The target is a DUF3052 family protein from Streptomyces, or possibly one domain of it. Its binding site combines a stretch of beta strand, a hydrophobic helix end and loops bearing polar and basic side chains.

Target sequence: MGYAETMRLRAGQAVREIGADDDTDDEIRDDVRRVTGRELLDDTSEEVADAVLWWWREGDGDLVSELTDEAGPLVEGGSIWVLTPRQGKPGHIPVLEMAELADDAGLRVRVATPLGSWTGHDLYRP

Starting design, a 64-residue minibinder: MKKLTLEEAKEIYEEAKKKRKNVKILVDFDENDDDFEFLFDAFPDASIYFDKGGEPYLRVEYPN

Modelled complex:
Amino acid sequence: MGYAETMRLRAGQAVREIGADDDTDDEIRDDVRRVTGRELLDDTSEEVADAVLWWWREGDGDLVSELTDEAGPLVEGGSIWVLTPRQGKPGHIPVLEMAELADDAGLRVRVATPLGSWTGHDLYRP
Amino acid sequence: MKKLTLEEAKEIYEEAKKKRKNVKILVDFDENDDDFEFLFDAFPDASIYFDKGGEPYLRVEYPN
């Protein structure tokens, strides 16, 4: 199963990317572009996103605050995919800690799933 | 709703994988281990889902 299929992304969806850096996995980004047929939205886009692809490492900031800001413009039923480094990598965040952070932001985790050397967390507004 | 040892869960996982059958596996998560990612190594096609009460469980799905 490909990365974008695992994240339940579909053709035509607008996906906003946040936090891309030298450690991101280009295979994941490429698969998302291939399946959606679109380029990823950046922070300059005013388009409403269907989903968010968020590369997050422990220490990047205040995740709860940033999730609260990002959840508002998301389409109804949309997903915020927070990708964190796998266990044993710098910046890793435990699965239950991520679930607690989501809850603090008024969100819930639907699923945590491996995506290469990252763990994807599907956050949604209940 | 019986939580399983890792060995019991592995047996169910391997049978389901052989038959390509979707399965939900209730593993007894250690109360001191809030990082369940070791389960991704033990159950390579599984994901961790959360039920209504916030309880984690493993699930494997096979596309039809």

The binder's second strand pairs with the target backbone at Ala112, while its second helix and the preceding loop face target Arg86, Gln87, His92 and Leu96. All structures and binding effects described here are computed, not measured in a laboratory. Each trial modifies the best design so far, called the baseline, and is compared with it.

Trial 1 makes the replacement Asp34Glu in a binder loop, where the aspartate rests against target Leu96 and shares a backbone hydrogen bond with it. Predicted binding is essentially unchanged, and the baseline stays. Glutamate only grazes Leu96, suggesting that this hydrogen bond is dispensable.

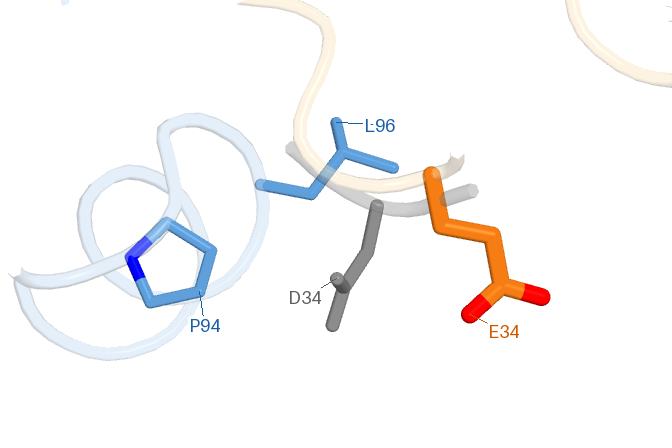
Asp34Glu beside target Pro94 and Leu96, with the old side chain gray, the new one orange and target residues blue. In every panel, a dashed line is a polar contact in that particular model; some don't hold up in repeat predictions, and the text doesn't count them.

Trial 2 combines Ala46Glu and Lys52Glu, at loop positions that lightly touch target Pro114 and Arg108, respectively. The pair is computed to be unfavorable. Glu46 still brushes Pro114, Glu52 has no lasting contact, and binder Asp35 and Glu37 lose some contacts with target Gln87. The added negative charge may be responsible, but neither replacement is isolated.

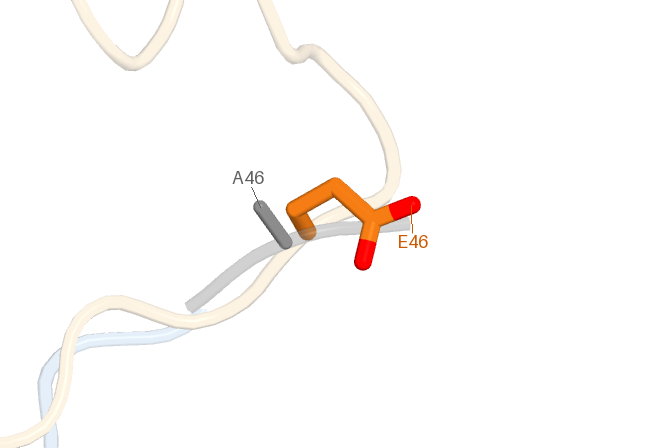
Ala46Glu, with no target residue near enough to draw.

Trial 3 places Tyr49Arg and Phe50Val in the second strand. Tyr49 hydrogen-bonds to target Arg8 and lies against Val111, while Phe50 nestles among target Val95, Ala99 and Val109. Predicted binding is greatly reduced. The model cannot place the binder reliably, perhaps because valine underfills the hydrophobic patch, arginine repels Arg8, or both.

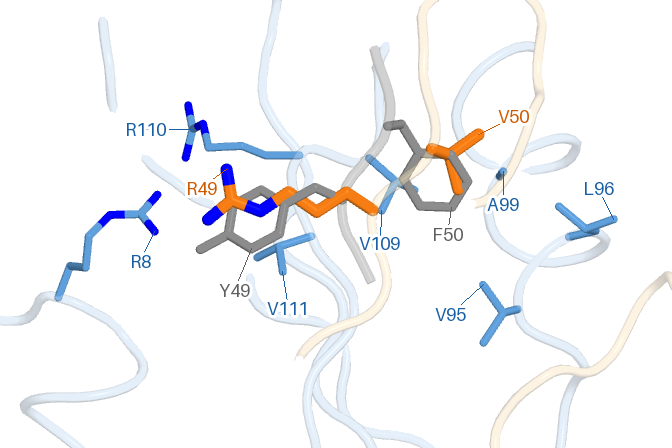
Tyr49Arg and Phe50Val with target Arg8, Val95, Ala99, Val109 and Val111.

Trial 4 alters the second helix with Glu37Ile and Phe40Leu. Glu37 forms a salt bridge with target Arg86, hydrogen-bonds to Thr119 and the Gln87 backbone, and touches His92. Phe40 leans on target Arg86, Thr113 and Pro114. By the model, this design is far less likely to bind. The binder shifts, leaving Ile37 against Gln87 and Leu40 just reaching target Val95. Losing either the polar network or the aromatic ring could explain this.

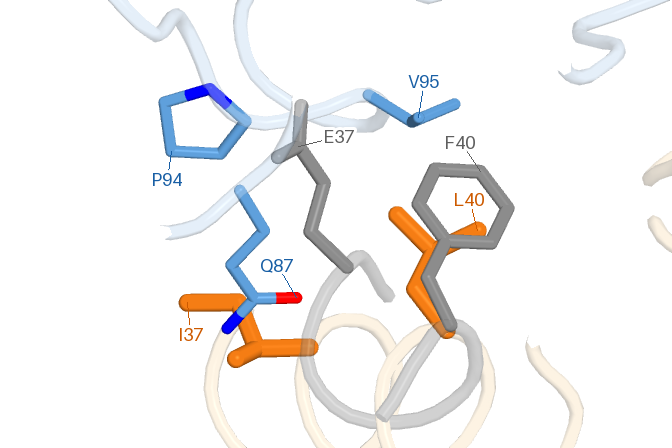
Glu37Ile and Phe40Leu near target Gln87, Pro94 and Val95, with the old binder overlaid on the new pose.

Trial 5 pairs Phe50Leu, on the target's Val95 and Val109 patch, with Glu61Arg, at a loop residue that skims target Arg8. The result is computed to be strongly unfavorable. No dependable binding arrangement emerges. Leucine may be a poor substitute for a flat ring, and Arg61 may repel Arg8.

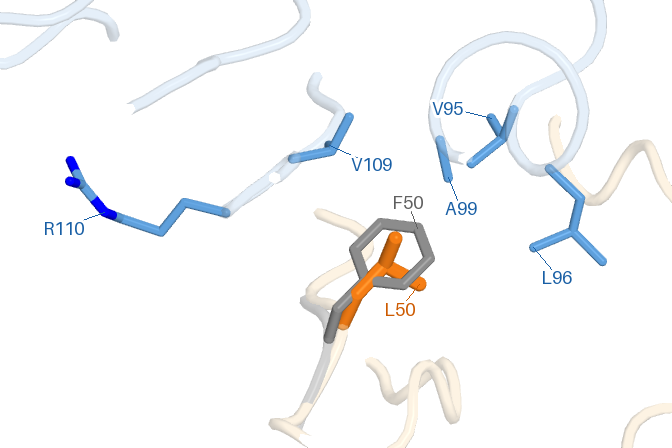
Phe50Leu facing target Val95, Ala99 and Val109.

Trial 6 tries Glu37Ser and Phe40Ile, replacing the helix residues that both rest on target Arg86. Predicted binding is sharply reduced. Ile40 still meets target Thr113 and Pro114, but Ser37 makes only faint contacts, and binder Asp35 loses its hydrogen bond to target Gln87. Together, the smaller side chains probably seat the helix less well.

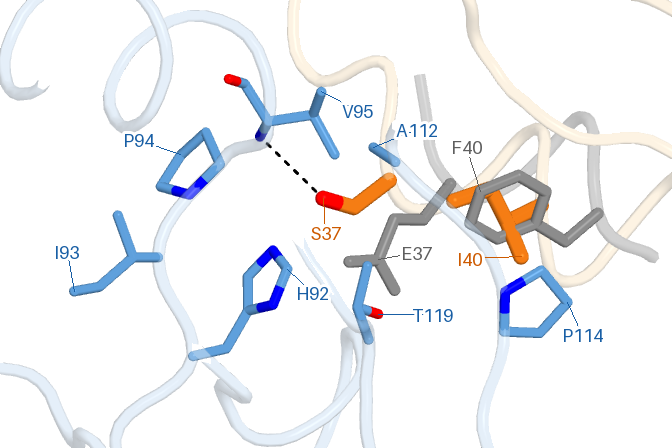
Glu37Ser and Phe40Ile with target His92, Val95, Pro114 and Thr119.

Trial 7 introduces Phe40Tyr and Tyr49Arg, where the old rings touch target Pro114 and Val111, respectively. Binding becomes much less likely in the model. With no trustworthy placement, contacts cannot show whether the added hydroxyl or the arginine is responsible.

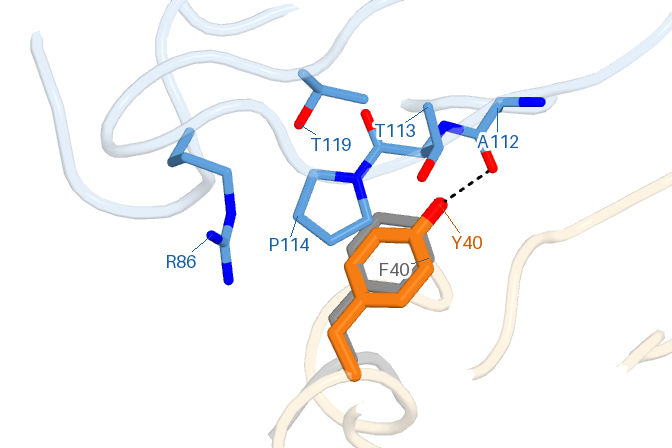
Phe40Tyr amid target Arg86, Ala112, Thr113, Pro114 and Thr119.

Trial 8 makes Phe50Asn alone, exchanging the ring that contacts target Val95, Ala99 and Val109 for a small amide. This is computed to be highly unfavorable. The binder again lacks a reliable position, and here the effect belongs to a single replacement. The patch appears to need a large nonpolar partner, consistent with the valine and leucine trials.

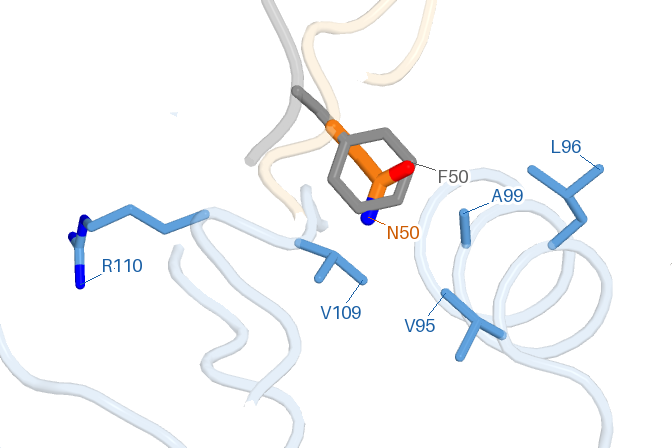
Phe50Asn opposite target Val95, Ala99 and Val109.

Trial 9 combines Glu37Leu, at the salt bridge to target Arg86, with Pro63Ile, at a loop contact with target Met1. Predicted binding is reduced. The binder moves, Leu37 settles on target Pro94, Ile63 scarcely reaches Met1, and binder Asp35 loses its hydrogen bonds to the target. A bulky hydrophobic residue may fit the partly polar surroundings of position 37 poorly.

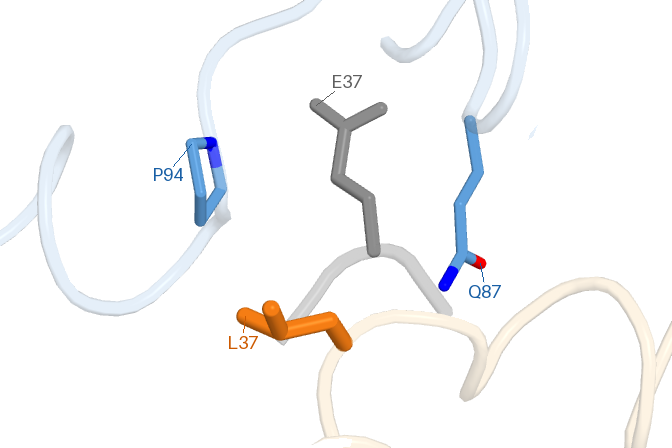
Glu37Leu near target Gln87 and Pro94, with the old binder overlaid on the new pose.

Trial 10 makes Asp34Gly and Asp35Asn. Asp34 contacts target Leu96, while Asp35 hydrogen-bonds to target Gln87 and His92 and lies against Pro94. The model finds this design less likely to bind. Both new residues make only glancing contacts, possibly because glycine loosens the loop.

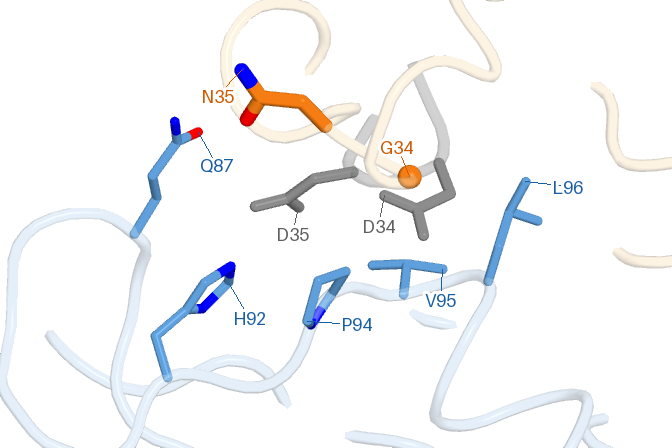
Asp34Gly and Asp35Asn with target Gln87, His92, Pro94 and Leu96.

Trial 11 joins Asp34Gln, beside target Leu96, with Phe40Ser, at the ring covering target Thr113 and Pro114. Predicted binding is severely reduced. No convincing complex forms in the model. Since position 34 tolerates glutamate, the missing ring is the likelier cause, though it is not tested alone.

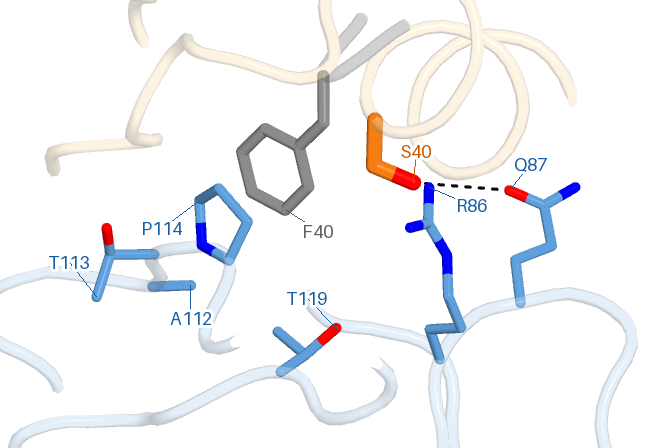
Phe40Ser with target Arg86, Thr113, Pro114 and Thr119.

Trial 12 applies Glu37Asp and Tyr49Val. The glutamate bridges to target Arg86, and the tyrosine contacts target Arg8 and Val111. The pair is computed to be favorable and becomes the baseline. Asp37 gives up the salt bridge but still touches target Gln87 and His92 and hydrogen-bonds to Thr119. Val49 brushes target Arg110 and Val111, and binder Phe40 gains contact with target Ala112. Shorter side chains may let the surfaces settle together, although neither replacement can take sole credit.

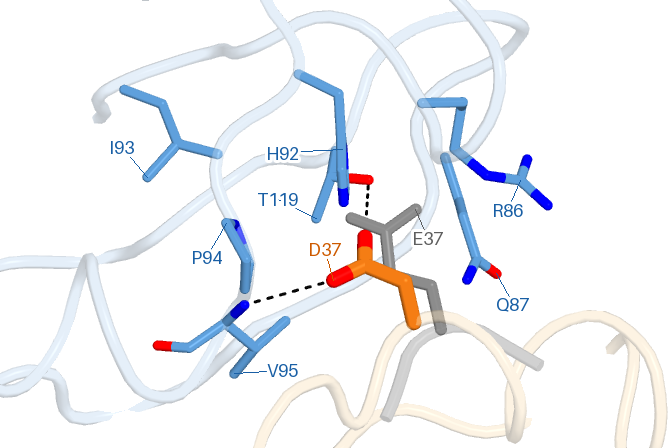
Glu37Asp among target Arg86, Gln87, His92 and Thr119.

Trial 13 tests Asp35Tyr and Asp37Ala. In this baseline, Asp35 hydrogen-bonds to target His92 and touches Pro94, while Asp37 hydrogen-bonds to target Thr119. Predicted binding stays about the same, so neither is kept. Tyr35 has no persistent contact and Ala37 touches target Gln87. New contacts from binder Glu31 to target Leu96 and binder Asp33 to Gln87 may compensate.

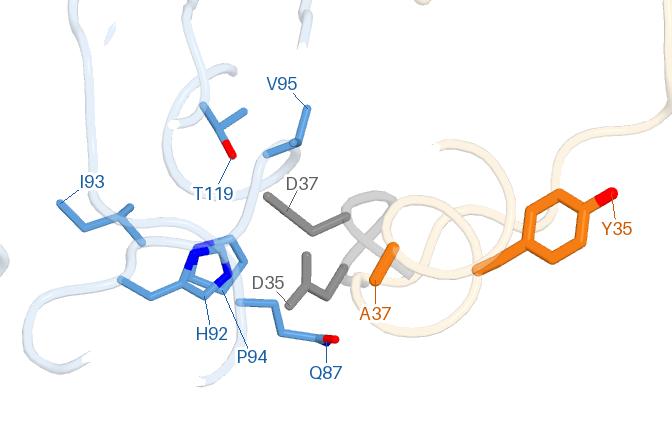
Asp35Tyr and Asp37Ala with target Gln87, His92, Pro94 and Thr119.

Trial 14 makes Asp35Asn alone, at the same loop contact with target His92 and Pro94. Predicted binding is improved, and the replacement is carried forward. Asn35 merely grazes target Gln87, but binder Asp37 switches its hydrogen bond from target Thr119 to His92 and now meets Pro94 and Val95. Removing a neighboring negative charge may free Asp37 to fit better. The contrast with trial 10 could reflect that trial's glycine or its different baseline.

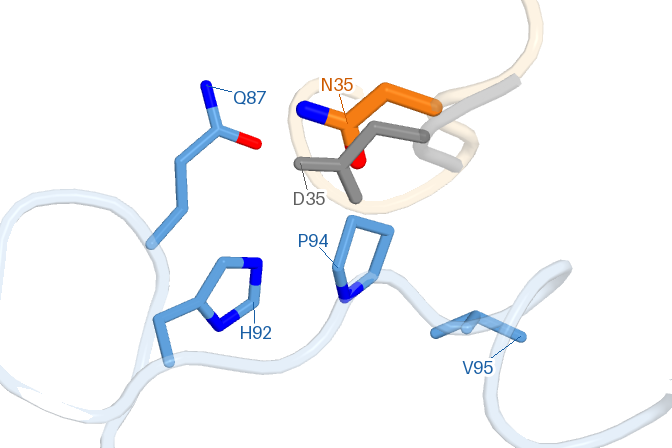
Asp35Asn near target Gln87, His92, Pro94 and Val95.

Trial 15 introduces Phe29Leu and Glu31Ala, at loop positions with no sustained target contact. The design is more likely to bind, by the model, and becomes the baseline. Neither new residue engages the target, although binder Phe50 gains contact with target Arg110. The contacts offer little explanation, so the effect may be indirect.

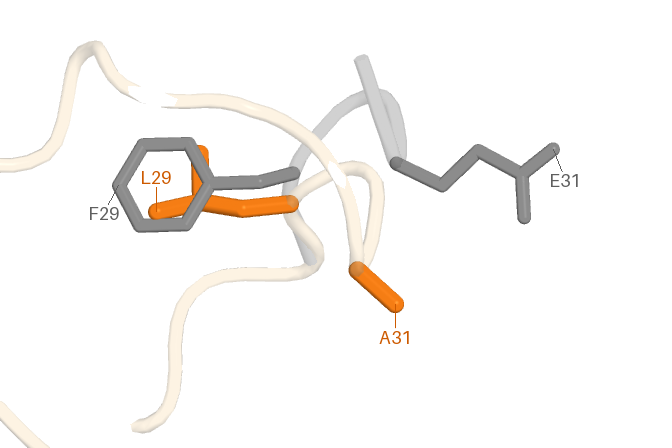
Phe29Leu and Glu31Ala, with no target residue near enough to draw.

Trial 16 combines Lys10Met, at a first-helix position with no regular target contact, and Lys52Glu, where lysine brushes target Arg108. These replacements are computed to be unfavorable and are not kept. Neither holds a target contact. Binder Val49 gains packing against target Val111, but binder Phe36 and Phe50 lose theirs against target Val95 and Arg110, respectively. Lys52Glu also appears in trial 2, making it the suspect despite the nearby arginine.

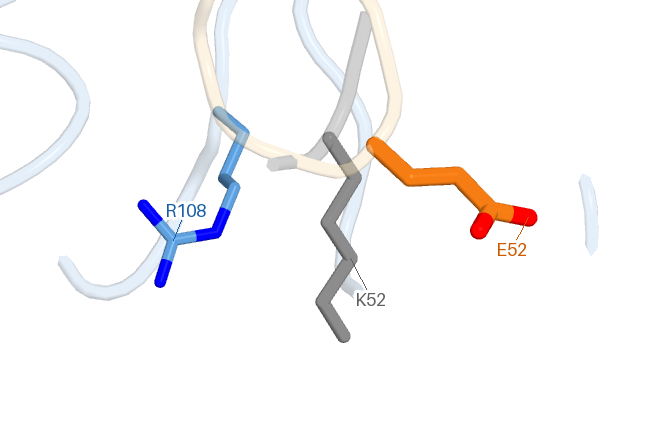
Lys52Glu beside target Arg108.

The best design is the baseline from trial 15, carrying Phe29Leu, Glu31Ala, Asp35Asn, Glu37Asp and Tyr49Val. Its predicted binding is greatly improved over the start, and its interface is modelled with confidence.

Final sequence: MKKLTLEEAKEIYEEAKKKRKNVKILVDLDANDDNFDFLFDAFPDASIVFDKGGEPYLRVEYPN

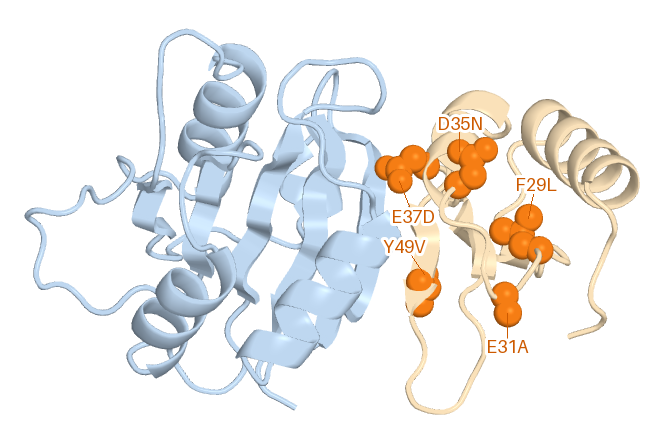
The final complex, with the target pale blue, the binder pale orange and side chains that differ from the start as orange spheres.

Against this target, the predictions favor aromatic anchors flanking a paired strand. Binder Phe50 lies against target Val95, Val109 and Arg110, while binder Phe40 covers target Val95, Ala112, Thr113, Pro114 and Thr119. Binder Phe36 adds hydrophobic contact with Val95. The backbones of binder Ile48 and Phe50 pair with target Ala112 and Arg110, and binder Ser47 hydrogen-bonds to target Thr113. Acidic residues at binder positions 41 and 61 supply salt bridges to target Arg86 and Arg8.

Around these anchors, the predictions favor compact binder side chains: neutral asparagine at 35, and aspartate at 37 together with valine at 49. They also favor Leu29 with Ala31 outside the interface. They argue most directly against making position 50 small and polar. On the weaker evidence of paired replacements, they also discourage aliphatic residues at 50, replacing Phe40, bulky hydrophobic residues at 37, arginine at 49 or 61, and glutamate at 52.